A helical minibinder for uridylate kinase

The target is uridylate kinase from Blochmanniella floridana: MEYKINPIYRRIMLKISGEALQGTENFGVDSSILDRMVLEIKELVNIGVQIGMIIGGGNLFRGSRLVQFGMNKVIGDHIGMLATIMNGLVMHNALHRVYVDSSVMSAIPLQGVCDNYNWMRAIDLLSNNKVVIFGAGTGNPFFTTDSAACLRGIEISANAVFKATKVDGVFAHDPIQYPNHNIALYEQLSYQDVLQRELKVMDLTAFALARDHNLPIHIFNINKVGALKRIIMGYREGTVITK

The starting binder has 67 residues: NDEEAFAAFQDEFREIVRAFLDDWDDAYYDRRRRRRRRGDRRLRRAFERFEDAVLRALERARKRSLR

Predicted structure:
Amino acid sequence: MEYKINPIYRRIMLKISGEALQGTENFGVDSSILDRMVLEIKELVNIGVQIGMIIGGGNLFRGSRLVQFGMNKVIGDHIGMLATIMNGLVMHNALHRVYVDSSVMSAIPLQGVCDNYNWMRAIDLLSNNKVVIFGAGTGNPFFTTDSAACLRGIEISANAVFKATKVDGVFAHDPIQYPNHNIALYEQLSYQDVLQRELKVMDLTAFALARDHNLPIHIFNINKVGALKRIIMGYREGTVITK
Amino acid sequence: NDEEAFAAFQDEFREIVRAFLDDWDDAYYDRRRRRRRRGDRRLRRAFERFEDAVLRALERARKRSLR
Repeated sequence: MEYKINPIYRRIMLKISGEALQGTENFGVDSSILDRMVLEIKELVNIGVQIGMIIGGGNLFRGSRLVQFGMNKVIGDHIGMLATIMNGLVMHNALHRVYVDSSVMSAIPLQGVCDNYNWMRAIDLLSNNKVVIFGAGTGNPFFTTDSAACLRGIEISANAVFKATKVDGVFAHDPIQYPNHNIALYEQLSYQDVLQRELKVMDLTAFALARDHNLPIHIFNINKVGALKRIIMGYREGTVITK
Repeated sequence: NDEEAFAAFQDEFREIVRAFLDDWDDAYYDRRRRRRRRGDRRLRRAFERFEDAVLRALERARKRSLR
């Protein structure tokens, strides 16, 4: 398939769950998924798309082992934030190896490991076609990485937020829980549709942020090669949620 | 106290991250030299060592918090 030259978005926020990068690995990152993602990111950067990224931390710190330490919720949330920094550093390293400039910025200070988050510096880096990876979410316990993606997307004036998932988009029923060939994918939804139909897109806080700032939300399948680029080039793929 | 325990953990975490990045970079370099299966195995071990180091650091922090 030959891609159009003119992307429909100049700047995006890309959220990838840690589980999406984990693939079929029991722990950590699937190197084949990582390799493919960095090449797809490179293609977008090369055509002038500015990319902010957030990567969840769910692929690290196997849950049963963490539970045995009996940590309180605040400490657990901070460990999760550190996991996102780790995934960001892995992505940064992989991008560097394919000659894509990037910077990791953390909402929690981690001197000697990465820069502190600064929205003006993030915008400057993005404007110069450098990828910016935001670590440690909002820096506050109790907020999700989806909330962080929406917040950071608004702060950097992203044109849309993209949520990379393991499913093709938003369905009337969960296609994994109801493996029925008659379940139709919603290609387009309004924010009102999502709320009225109680569709599971992201946590309510994240969704309300996007809705209140008219930030389009794209949901797509990370395992479909080229899906992100097809959406950015204006082809119908996954689900888009707008006003 | 919890503040001192978390600060000590953050210091240890910095060093754990640096050690991981060395392991990761070396394994990824090995993978690029057409030893894909060996490189993949080394990448998994880098993550395993990272997890183990973090869990040990967390246990030290938990004990410190109890003092």

The site is a hydrophobic surface, including target Phe27, Phe61, Leu82, Met86 and Val90, bordered by charged residues such as Asp35, Arg65 and Arg97. The binder lays two helices across it and serves as the first lead. All structures and shifts in binding described here are computed, and none has been checked by experiment.

Binder Tyr28→Leu, in the first helix, is predicted to weaken binding. Tyrosine lies against target Arg97 and hydrogen-bonds to target Asp35. Leucine has neither ring nor hydroxyl, but this design cannot be placed reliably, so the cause is uncertain.

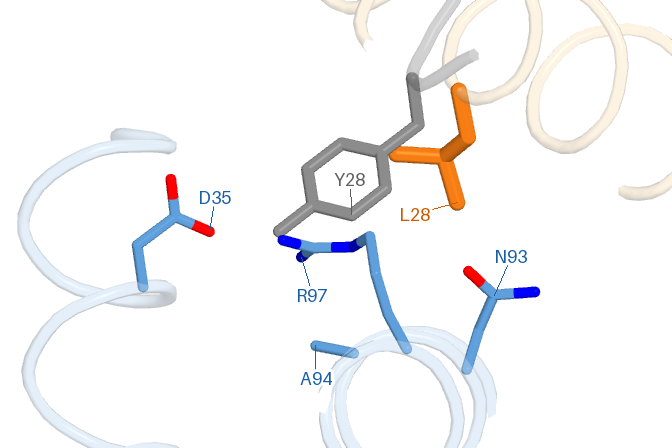
Tyr28→Leu beside target Asp35 and Arg97, with the old side chain gray, the new one orange and target residues blue. Only one of the repeated predictions is pictured each time, with dashes for its possible hydrogen bonds; the text follows the consensus of the predictions, so the two can differ.

Phe47→Ile, in the binder's second helix, brings a large predicted loss. The ring rests on target Phe27, Gly28, Val29 and Leu60. A smaller, branched side chain probably cannot cover that patch, although no dependable model of the variant is available.

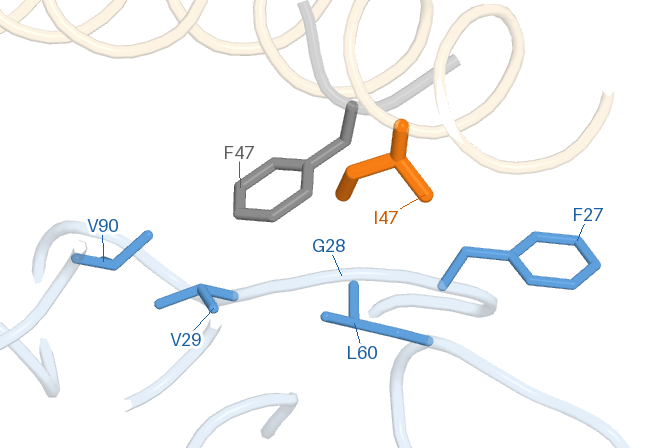
Phe47→Ile among target Phe27, Val29 and Leu60.

Phe13→Trp, in the first helix, is predicted to be neutral and is not kept. The larger ring retains target Leu82 and Leu110 and reaches Phe61. Elsewhere, polar bonds to target Asn93 and Arg97 disappear, perhaps offsetting the extra packing.

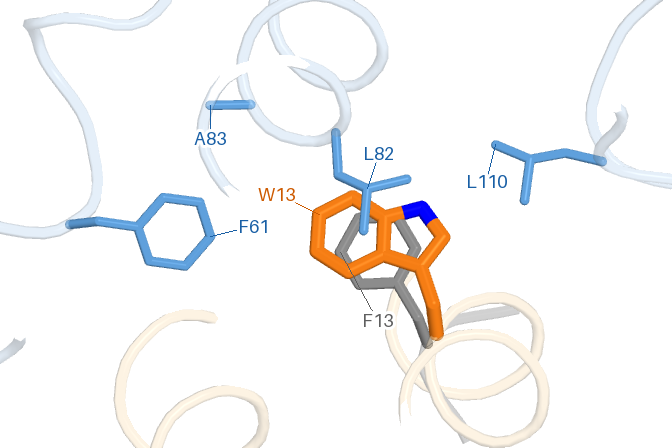
Phe13→Trp with target Phe61, Leu82 and Leu110.

Binder Tyr28→His is expected to hurt. Histidine still meets target Arg97 but loses both the packing and the hydrogen bond with target Asp35, plausibly because it is shorter. The starting design remains the current lead.

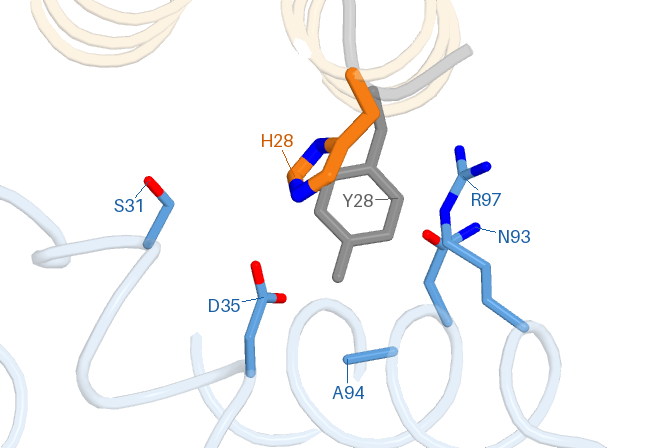
Tyr28→His near target Asp35 and Arg97.

The design with Arg18→His, in the first helix, is predicted to bind more tightly and becomes the current lead. Arginine only grazes the target loop at Gln111 and Gly112, whereas histidine hydrogen-bonds to the Gly112 backbone. A defined bond from a less flexible side chain may explain the gain, even though binder Arg14 loses its bond to that loop.

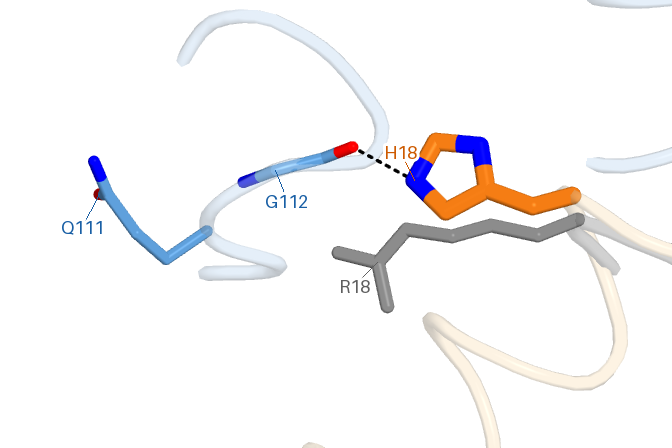
Arg18→His beside target Gln111 and Gly112.

Binder Arg62→Gln, late in the second helix, gives a slight predicted gain and is carried forward. Both side chains merely brush target Phe69 and Ile75, so local contacts explain little. Farther away, binder Arg14 regains its hydrogen bond to the backbone of target Gln111.

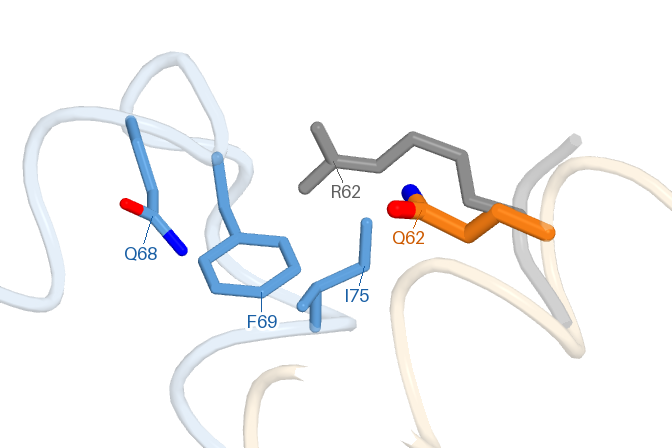
Binder Arg62→Gln near target Gln68, Phe69 and Ile75.

With Glu51→Leu, in the second helix, the modelled interaction gets weaker. Glutamate forms salt bridges with target Arg62 and Arg65 and hydrogen-bonds to the backbone of the former. Leucine touches target Phe27, Ser64 and Leu66, but nonpolar contact apparently cannot replace that charged network.

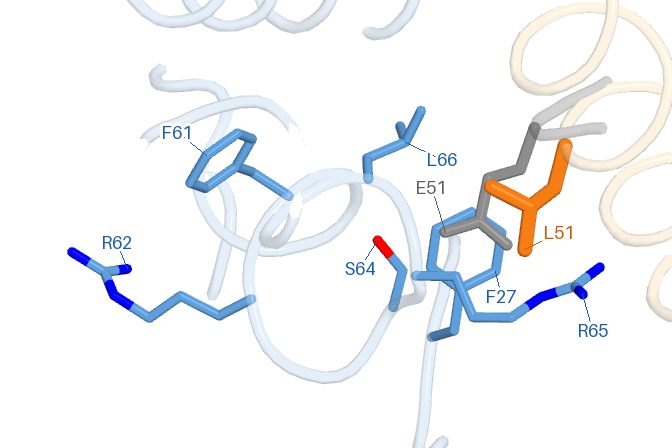
Glu51→Leu with target Phe27, Arg62, Arg65 and Leu66.

Leu58→Ile, farther along the same helix, is predicted to be deleterious. The side chain keeps target Ile79 but trades Phe69 for Met71. Branching nearer the backbone may alter how the binder sits, since contacts along its first helix also shift.

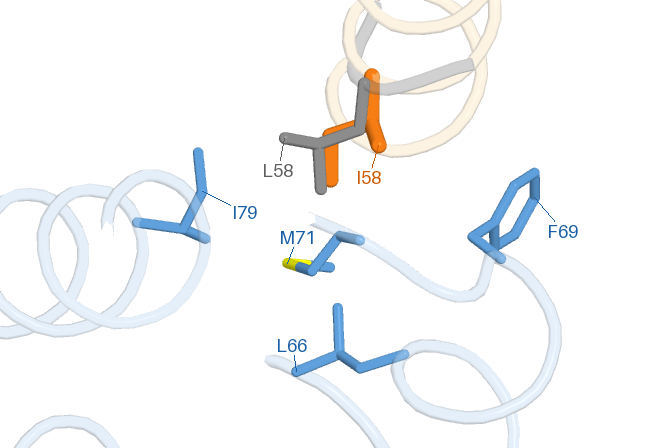
Leu58→Ile near target Phe69, Met71 and Ile79, with the old binder superimposed on the new pose.

Trp24→Tyr, in the first helix, is expected to help slightly and joins the current lead. The smaller ring keeps target Val90 but gives up Val29 and Leu34, and binder Tyr28 loses its hydrogen bond to target Asp35. These losses do not explain the improvement.

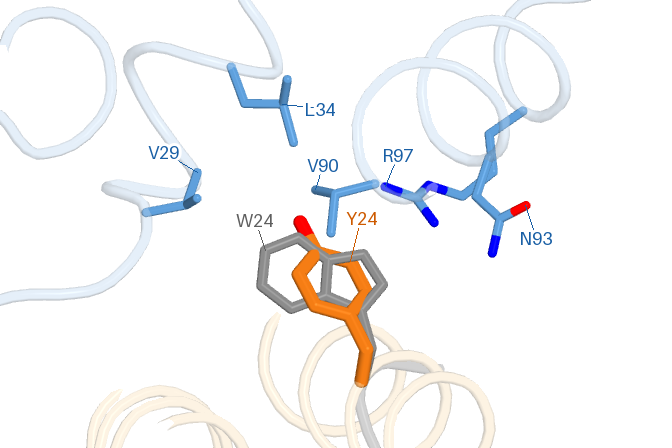
Trp24→Tyr among target Val29, Leu34 and Val90.

Binder Tyr28→Gln leaves predicted binding about the same and is not adopted. Glutamine preserves the contact with target Arg97 and adds a hydrogen bond to target Ser31. Tyrosine may be easier to replace now that it no longer bonds to target Asp35.

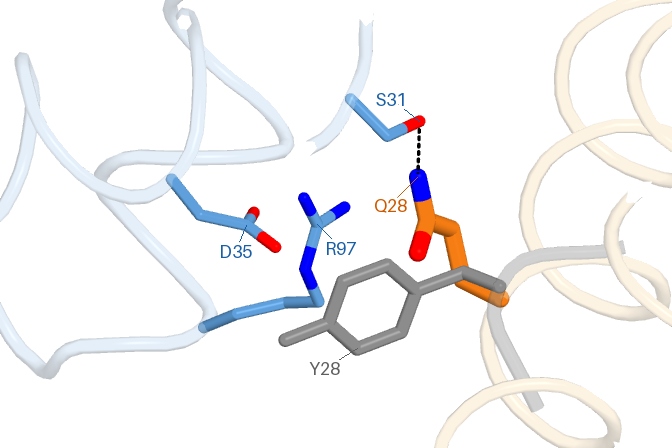
Tyr28→Gln with target Ser31, Asp35 and Arg97.

Binder Glu51→Asp produces a predicted loss. Aspartate keeps the salt bridge to target Arg65 but no longer engages target Arg62 or Phe61. Charge alone seems insufficient when the side chain is one carbon shorter.

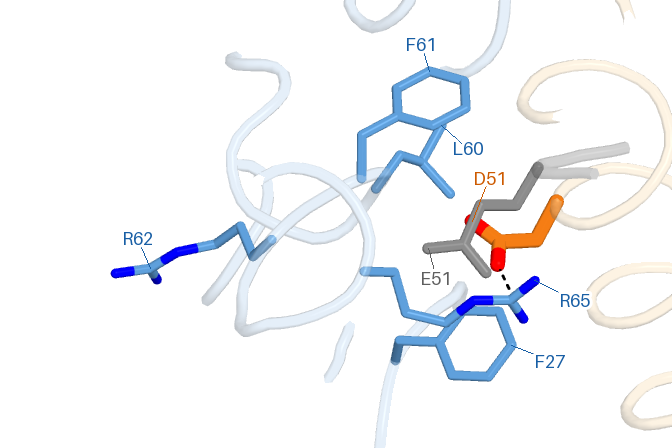
Glu51→Asp beside target Phe61, Arg62 and Arg65.

Binder Tyr28→Glu is predicted to be neutral, and tyrosine stays. The new carboxylate pairs with target Arg97 but also lies near the negative charge of target Asp35, so attraction and repulsion may cancel.

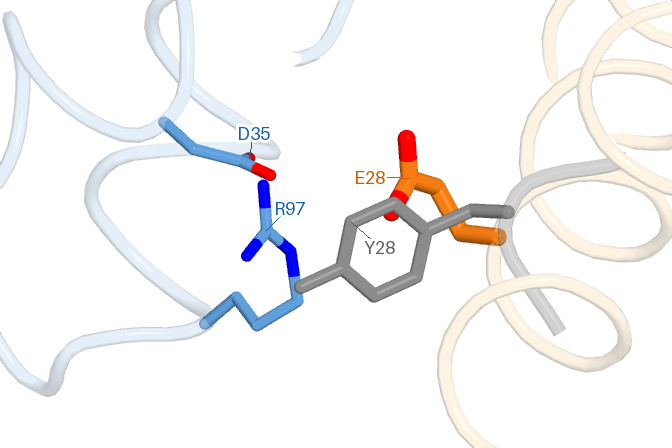
Tyr28→Glu with target Asp35 and Arg97.

A design combining Phe13→Trp, Tyr28→Gln, Arg36→Pro and Glu59→Ala is predicted to bind far more weakly. Trp13 exchanges target Val113 for Ile85, and Gln28 stays against target Arg97. In the second helix, Pro36 loses a glancing contact with target Ser32, while Ala59 scarcely reaches target Phe69, on which glutamate rests. The first two changes are each neutral alone in earlier predictions, which casts suspicion on the lost packing or on proline, a frequent helix disruptor. Neither is tested separately.

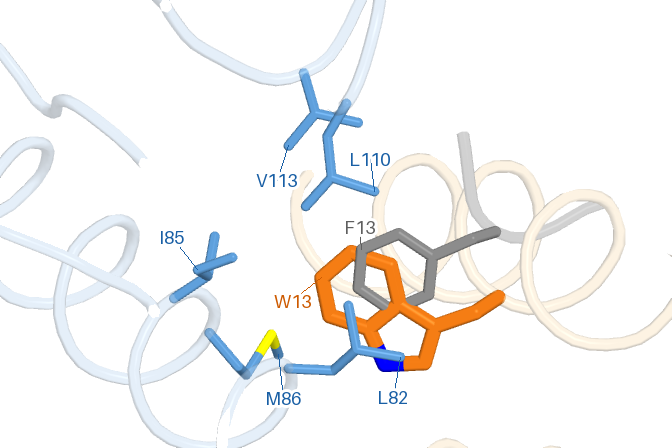
Phe13→Trp among target Leu82, Ile85, Leu110 and Val113.

Arg14→His, in the first helix, makes little predicted difference and is set aside. The hydrogen bond moves from the backbone of target Gln111 to that of Gly112, and contact with Val113 is lost. The loop appears to accept either partner.

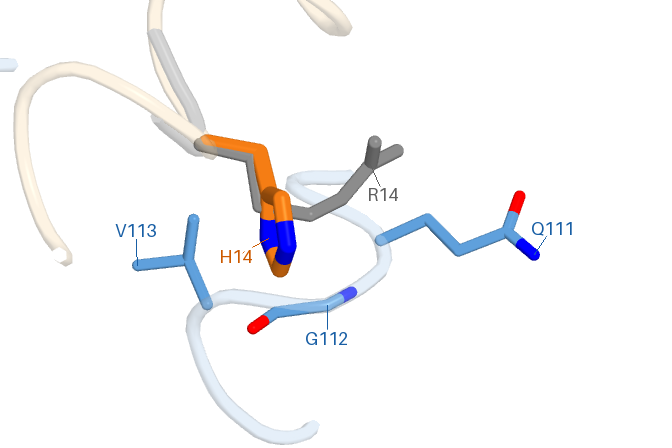
Arg14→His beside target Gln111, Gly112 and Val113.

Binder Glu51→Gln is expected to hurt greatly. Glutamine still lies against target Phe61 and hydrogen-bonds to Arg65 and the Leu60 backbone, but the salt bridges vanish. Because the shape is nearly unchanged, charge is the likely cause, though the contacts do not explain why the penalty exceeds that of leucine.

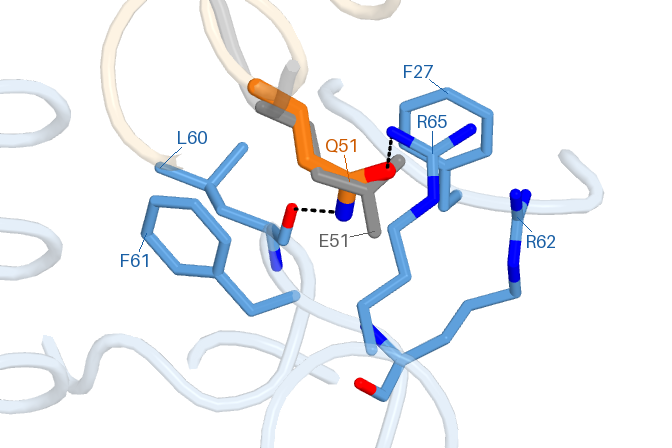
Glu51→Gln with target Leu60, Phe61, Arg62 and Arg65.

Together, binder Phe6→Trp, Tyr28→Trp, Arg35→Asp and Leu43→Ile give a large predicted gain, and all enter the current lead. In the first helix, Trp6 meets target His78, where the preceding lead's phenylalanine has no lasting contact, and Trp28 spreads from target Arg97 onto Ser31 and Asp35. Binder position 35, in the connecting loop, has no stable partner before or after, and Ile43, in the second helix, only skims target Ser31. Broader rings or a lower positive charge could contribute, but no single change can be credited.

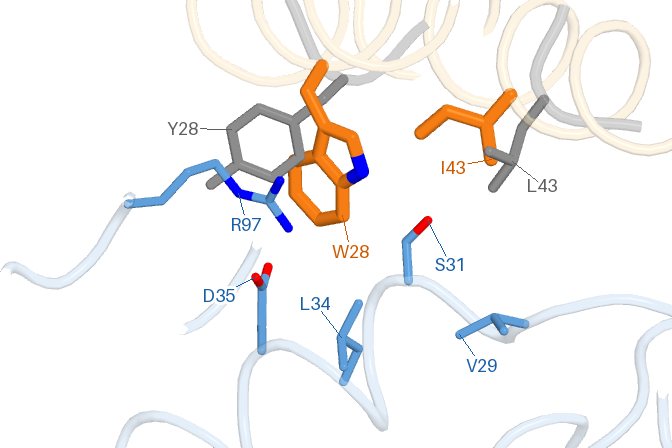
Tyr28→Trp and Leu43→Ile near target Val29, Ser31, Asp35 and Arg97.

The reversal Trp28→Tyr is predicted to be neutral, so the binder keeps tryptophan. Tyrosine covers target Asp35 and Arg97 and hydrogen-bonds to the aspartate. The preceding gain therefore does not appear to require Trp28.

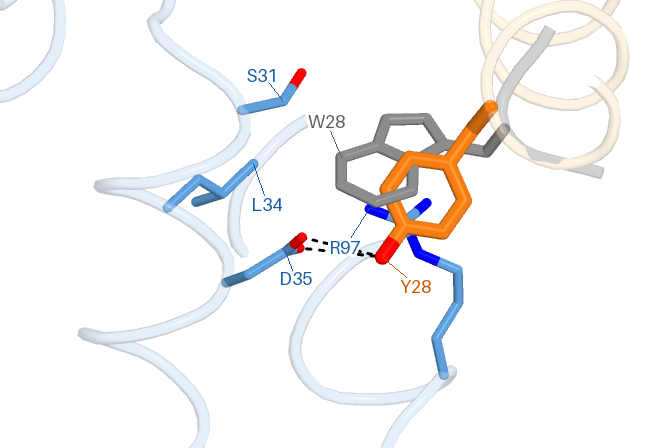
Trp28→Tyr beside target Ser31, Asp35 and Arg97.

With Phe50→Trp, in the second helix, the modelled interaction is essentially unchanged, and phenylalanine stays. Tryptophan retains target Phe61 and Met86 and adds Leu60, but binder Tyr24 loses target Val90 and Asn93, possibly an even trade.

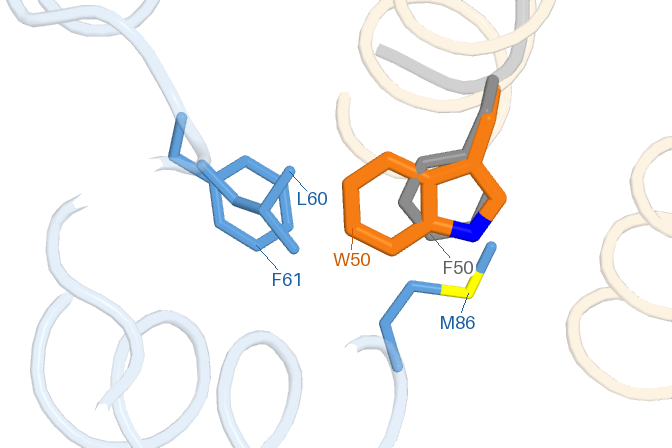
Phe50→Trp with target Leu60, Phe61 and Met86.

Arg33→His, late in the first helix, is expected neither to help nor to hurt and is not kept. This fits a position where neither side chain holds a contact with the target.

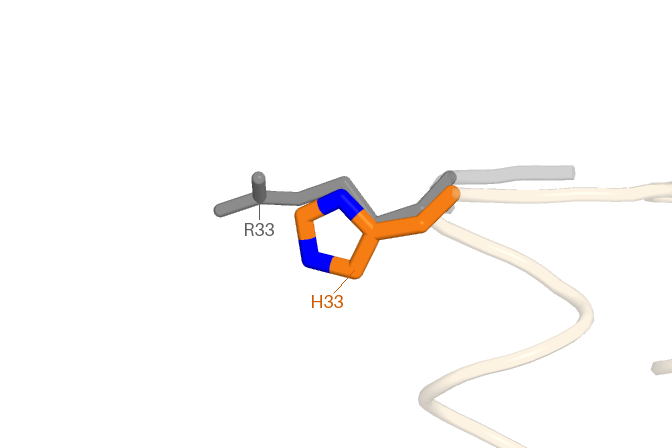
Arg33→His, with no target residue near enough to draw.

The best design overall carries Phe6→Trp, Arg18→His, Trp24→Tyr, Tyr28→Trp, Arg35→Asp, Leu43→Ile and Arg62→Gln. Its interface is modelled with confidence, and it is predicted to bind far more tightly than the start.

Its sequence is: NDEEAWAAFQDEFREIVHAFLDDYDDAWYDRRRRDRRRGDRRIRRAFERFEDAVLRALERAQKRSLR

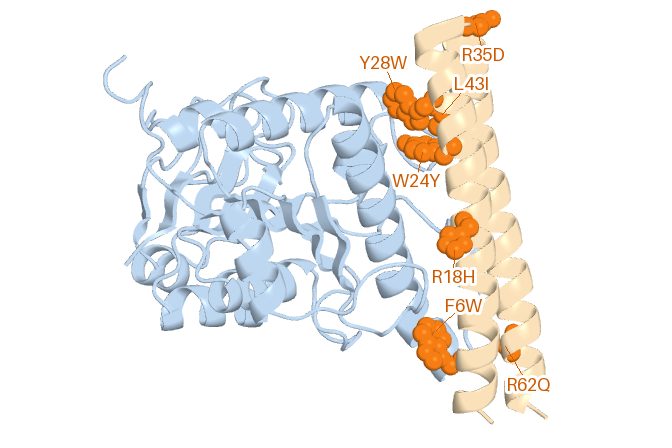
The final complex, with the target pale blue, the binder pale orange and changed side chains as orange spheres.

The predictions favor a binder that covers this target's hydrophobic surface with aromatic rings and meets its arginines with a well-placed acid. The clearest preferences lie in the binder's second helix: phenylalanine over isoleucine at 47, leucine over isoleucine at 58, and glutamate at 51, with both the charge and the reach to engage target Arg62 and Arg65. In the first helix, they favor histidine at 18, bonded to the backbone of target Gly112, and slightly prefer tyrosine at 24. Glutamine at binder position 62 is another small advantage, while Trp6, Asp35 and Ile43 are supported only as part of a group.

Binder position 28 accepts tyrosine, tryptophan, glutamine or glutamate in the settings tried, and larger rings at 13 or 50 bring no predicted benefit. The changes to avoid are leucine or histidine at 28, isoleucine at 47 or 58, the combination containing Pro36 and Ala59, and any shortening or neutralizing of Glu51.